A lone tyrosine lies on a beta strand at this binding site, among methionines, histidines and a scattering of acidic side chains. It belongs to a DUF559 domain-containing protein from Eubacteriales, and the sequence here may be just one domain of that protein.

Target: MTQDKIRQMLEELEIPFRYHHFSQKEMEDIPLPIAVWIIPGTENFHADGQTYHRIRKLEIELYTDDKDWELEEKLENILTKHGIAWEQTASEWLQSEKMWESLYEMEV

The starting design is a helical minibinder of 67 residues: GRRSIRLTLRIFYRRLPPPSRPEVSESFERIGEDGDDERMERLANELEENPDLTPEQYAEIFIEFLQ

In silico complex, binder last:
């Protein structure tokens, strides 16, 4: 799945999202909820010195004021609709930030 | 505000390679509790000025600022 396709998919969530990070300036003006997405690595299958397949690791982070079951379900449904096997690796309160963080990992 | 600075730092903290996170975790939480806004802002500015670093390079910045 290309990064353009990933971006188009995440638009369906209808909240602000950025690759890797938000700028500090943006953070001052953008209310929660927000999402961050990361492609930390790509697995490649090679034959005769050429890349044959690309499997991208994708991480999605949700930041909300409180645990937002509806938003989490919306993201999960979007991912499932696109044929992605996702795993929620954490959903927890961040005391120092006073907000909720939900973390997802998948291959795309 | 202070919340936006903390969230900025949390997001960059998540860019650290997982093996590096325990080394940083206690100090990162302590800065938030101490209310050292100037130090948090300097760290946030440093991270943002260097958007193309490797995860290991981000960890180095966190460790230096948290010492």

The binder's first helix supplies most of the interface, laying Leu7 and Ile11 against that tyrosine, the target's Tyr63, and reaching toward acidic residues with its arginines. Each candidate makes replacements in the current lead, initially the starting design, and is compared with it. All structures and binding effects here are computed estimates, which only experiments could confirm.

Q: What does R3E+E29F do?

A: The candidate is predicted to bind more weakly. Arg3, in the binder's first helix, rests on target Leu32 and Met99 and forms a salt bridge with Asp65. Glutamate keeps none of this, plausibly because like charges repel. In the second helix, Phe29 gives up a hydrogen bond to target Ser96 and only grazes it.

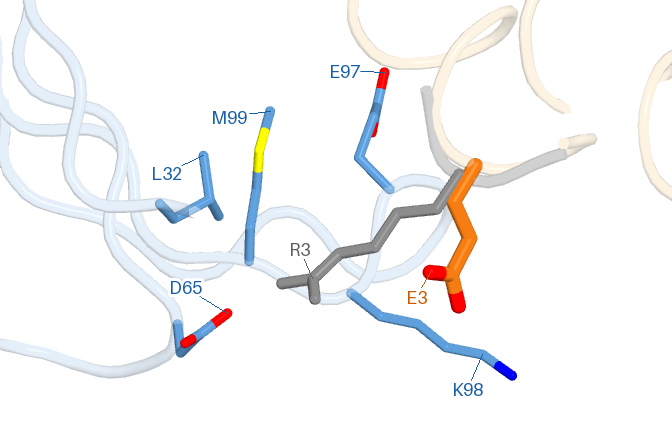
R3E near target Leu32, Asp65 and Met99, with the old side chain gray, the new one orange and target residues blue. Each close-up shows one of several predicted models, with close polar atoms joined by dashes; the text goes by what most predictions agree on, which may be fewer bonds.

Q: How does R10L+R15N fare?

A: It is a far poorer predicted binder, with no reliable placement on the target. In the lead's first helix, Arg10 pairs with target Glu97, while Arg15 pairs with Glu61, lies against His20 and Ile38, and hydrogen bonds to the His20 backbone. Shorter, neutral side chains cannot make those salt bridges, a likely reason for the drop.

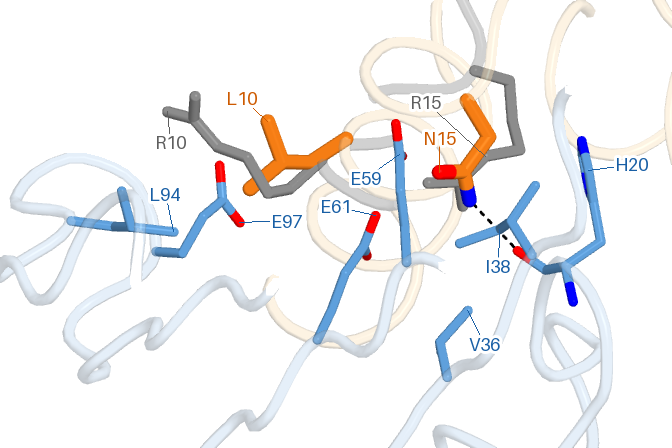
R15N and R10L with target His20, Ile38, Glu61, Leu94 and Glu97.

Q: What about R3K+R14Q?

A: Predicted binding is essentially unchanged, and the lead stays. Binder Lys3 preserves the salt bridge to target Asp65 and the contact with Met99. Further along the helix, Gln14 still touches target Glu61 and trades arginine's salt bridges with Glu92 and Glu101 for a hydrogen bond to Glu101. Charge at position 14 seems dispensable here.

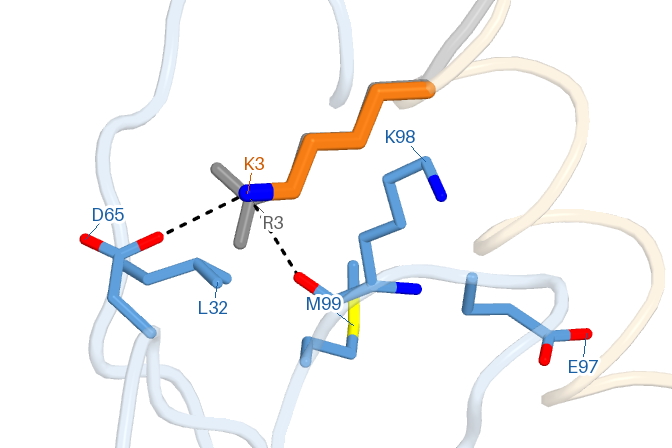
R3K beside target Leu32, Asp65 and Met99.

Q: Where does S4A+F28L leave the design?

A: It is predicted to bind more tightly and becomes the current lead. Binder Ala4 sits against target Met27 and Glu28 just as serine does, while Leu28, in the second helix, loses phenylalanine's faint touch on target Glu97. Elsewhere, binder Thr8 meets target Gln24, Arg14 meets target Leu103, and Arg6 stops leaning on target Glu97. The contacts don't clearly explain the gain, though alanine's preference for helices may help.

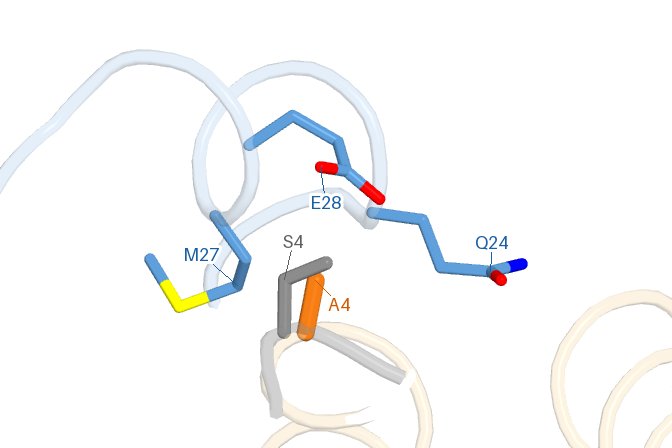
S4A next to target Gln24, Met27 and Glu28.

Q: What happens with R15N+E48Q?

A: Predicted binding is much weaker, and no dependable complex emerges. Glu48, in the binder's third helix, touches target Ser23 and hydrogen bonds to both the backbone and side chain of Gln24. Glutamine keeps its shape but removes its charge. Asn15 again forfeits the salt bridge to target Glu61, so either replacement could be responsible.

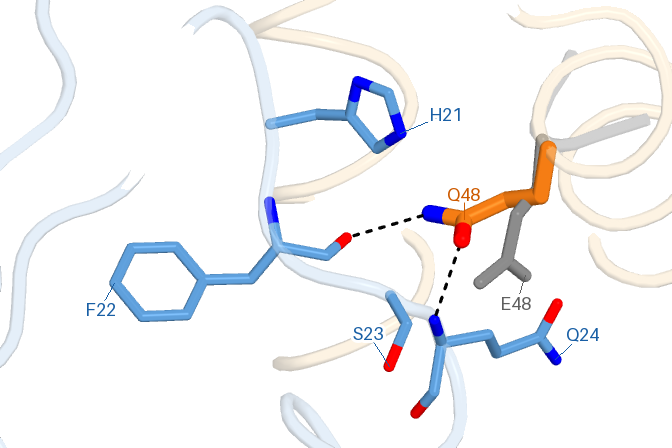
E48Q beside target Ser23 and Gln24.

Q: And R3K+E48A?

A: This is a much poorer predicted binder whose position on the target is uncertain. The lead's Arg3 bonds to target Asp65 and the Lys98 backbone. Since lysine is tolerated there in an earlier candidate, suspicion falls on binder Ala48, which is too short to fill glutamate's place against target Ser23 and Gln24 and has no polar tip.

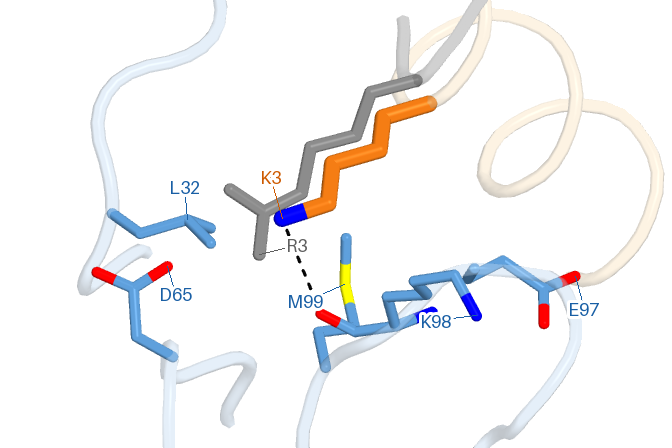
R3K with target Leu32, Asp65, Lys98 and Met99.

Q: What comes of F12L+E48R?

A: The pair is predicted to bind far more weakly, with no trustworthy pose. Phe12, in the binder's first helix, lies against target His20 and His21, and leucine lacks its flat ring. Binder Arg48 puts a hydrogen bond donor where glutamate offers an acceptor to target Gln24. Both changes could hurt.

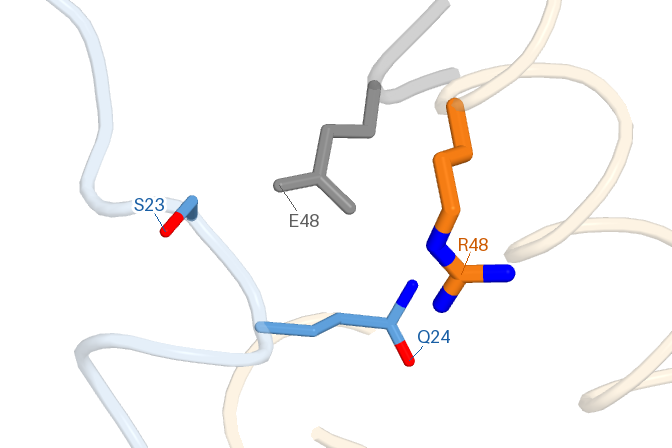
E48R, laid onto the earlier design's pose, near target Ser23 and Gln24.

Q: How about R10K+R15S?

A: Again the result is a far poorer predicted binder that finds no convincing position. The lead's Arg10 runs along target Tyr63 and Leu94 and pairs with Glu97, and lysine retains the charge but not the broad tip. Binder Ser15 has neither the length nor the charge to pair with target Glu61, making it the likelier cause.

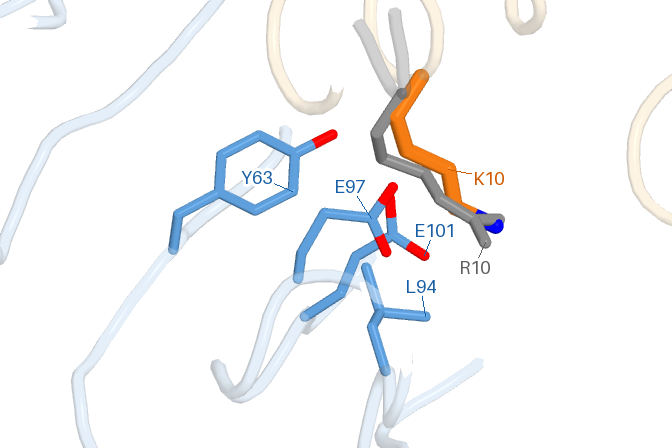
R10K among target Tyr63, Leu94 and Glu97.

Q: What is the effect of A4R+F12E?

A: Predicted binding falls sharply, and the docking is unreliable. Binder Ala4 lies close to target Met27 and Glu28, where arginine may be too bulky despite the nearby negative charge. Binder Glu12 also removes the ring that rests on target His20 and His21.

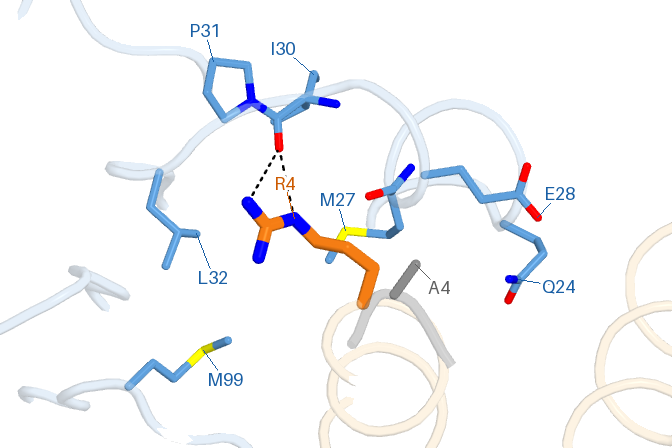
A4R near target Gln24, Met27 and Glu28.

Q: What does F12Y+R15E bring?

A: The candidate is predicted to bind much more weakly and has no well-defined pose. Binder Tyr12 only adds a hydroxyl to the ring facing target His20 and His21. Binder Glu15 reverses the charge facing target Glu61, which looks more disruptive, although the pairing prevents us from clearing tyrosine.

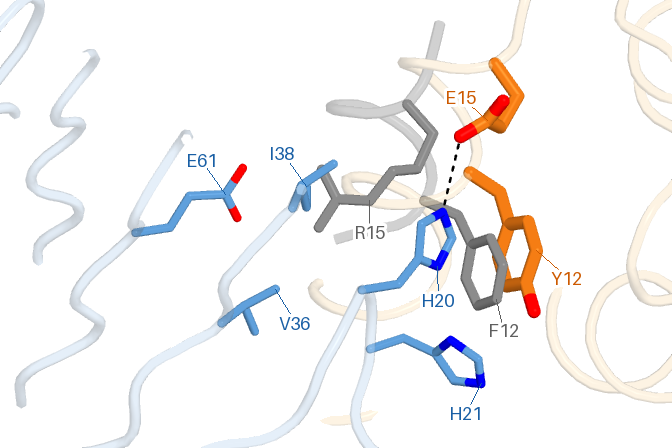
R15E and F12Y with target His20, His21, Ile38 and Glu61.

Q: How does E48F+Y58Q compare?

A: It is a poorer predicted binder, though it stays docked. Binder Phe48 covers target Ser23 and Gln24 without glutamate's hydrogen bonds, so surface contact may partly compensate. In the fourth helix, Gln58 loses tyrosine's contact with target His20. The first helix changes its hold too: Arg6 gains contacts with target Ser96 and Glu97, but Ala4 leaves target Met27, and hydrogen bonds to target Glu28 and Lys98 disappear.

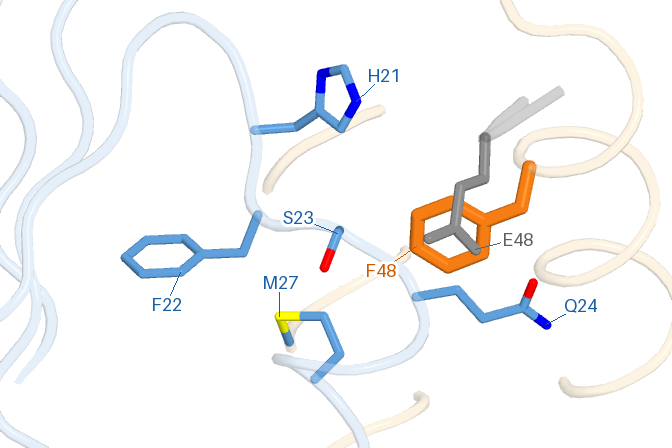
E48F beside target Ser23, Gln24 and Met27.

Q: What follows from L7R+E41Q?

A: This candidate is predicted to bind far more tightly and takes over as the current lead. Binder Leu7 touches target Met27, Tyr63 and Met99. Arginine leaves Tyr63 but keeps the methionines, extends to Leu32 and Glu97, and hydrogen bonds to the backbone of Glu97 and Lys98. Its greasy stem and polar tip seem well matched to this spot.

In the binder's third helix, Gln41 turns a glancing contact with target Gln24 into a hydrogen bond, so the credit cannot be divided. Binder Arg10 also gains target Met99 and Ile11 gains target Met27, while Arg3 lets go of target Asp65, Lys98 and Met99.

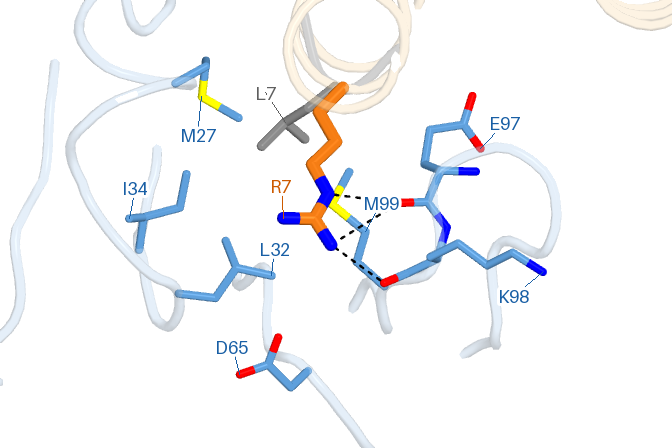
L7R among target Met27, Leu32, Glu97, Lys98 and Met99.

Q: What about G32I+E48D?

A: It is a far poorer predicted binder. The shorter binder Asp48 still reaches target Ser23 and the Gln24 backbone but loses the Gln24 side chain, as does binder Asn45. New contacts from binder Ile5 and Arg6 evidently don't compensate. Position 32, in the binder's second helix, makes no lasting target contact either way, though swapping glycine for isoleucine could disturb the fold.

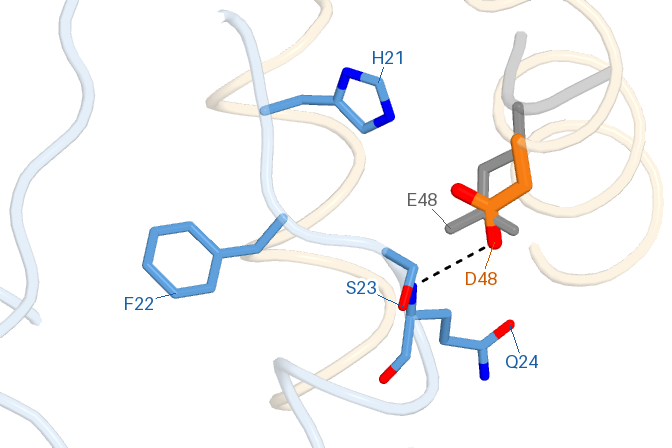
E48D next to target Ser23 and Gln24.

Q: How does R7Y+T8M turn out?

A: Binding is predicted to be much weaker. Binder Tyr7 touches the same target residues as arginine but lacks its hydrogen bonds to the Glu97 and Lys98 backbone, suggesting that filling the space is not enough. Binder Met8 keeps threonine's contact with target Gln24. Binder Ile11 and Tyr58 also lose touch with target Met27 and His20, respectively.

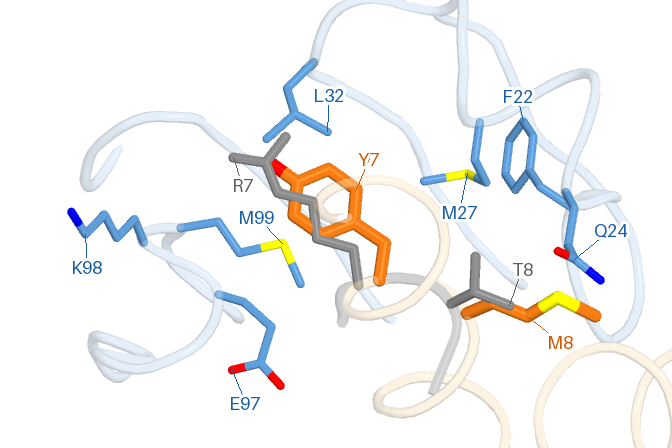
R7Y and T8M with target Gln24, Met27, Glu97, Lys98 and Met99.

Q: What does R7F+F12N do?

A: It yields a much poorer predicted binder with no credible placement. Binder Phe7 has no side-chain donor for the target's Glu97 and Lys98 backbone, and the small, polar Asn12 is probably a poor substitute for a ring against target His20 and His21.

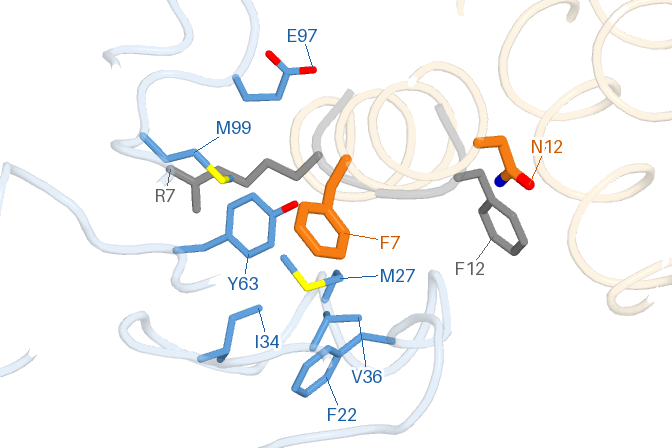
R7F and F12N with target Met27, Tyr63, Glu97 and Met99.

Q: And A4K+I11N?

A: The pair is predicted to bind far more weakly, and its pose is unresolved. The lead's Ile11 nestles among target His21, Met27, Val36 and Tyr63, a largely nonpolar patch that probably suits asparagine badly. Binder Lys4, like arginine earlier, may crowd target Met27 and Glu28.

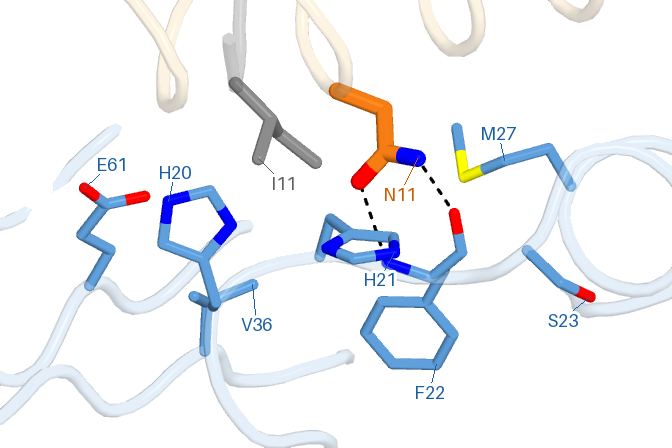
I11N near target His21, Met27 and Val36.

The best design overall carries S4A+F28L and L7R+E41Q. It is a far better predicted binder than the start, with a confidently modelled interface.

Final design: GRRAIRRTLRIFYRRLPPPSRPEVSESLERIGEDGDDERMQRLANELEENPDLTPEQYAEIFIEFLQ

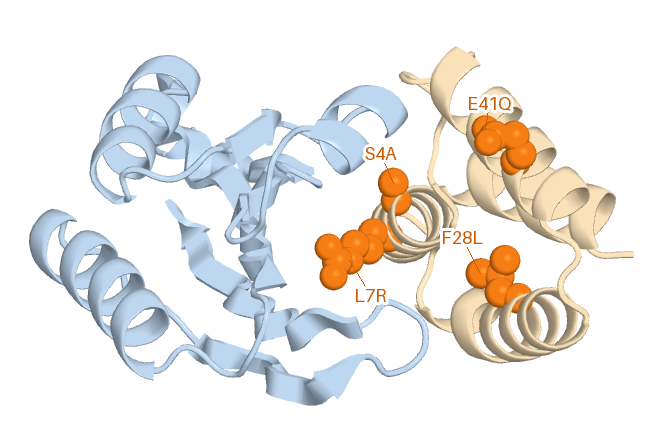
The final complex, with the target pale blue, the binder pale orange and side chains that differ from the start as orange spheres.

So what does this target want? Because replacements come in pairs, each preference is an inference. On the binder's first helix, the predictions favor a small residue at position 4 against target Met27, and arginine at 7 to span the methionines and bond to the Glu97 and Lys98 backbone. They favor nonpolar Ile11 over target Val36 and Tyr63, Phe12 against the histidines, and Arg10 and Arg15 paired with target Glu97 and Glu61. Positions 3 and 14 look more forgiving, accepting lysine and glutamine in the starting design.

On the other helices, they favor binder Gln41, Asn45 and Glu48 hydrogen bonding to target Gln24, and Tyr58 against target His20. Every candidate that replaces binder Phe12, Arg15 or Glu48 is a poorer predicted binder. The predictions also argue against long side chains at binder position 4, aromatic rings at 7, a polar residue at 11, and negative charges facing the target's Asp65 or Glu61.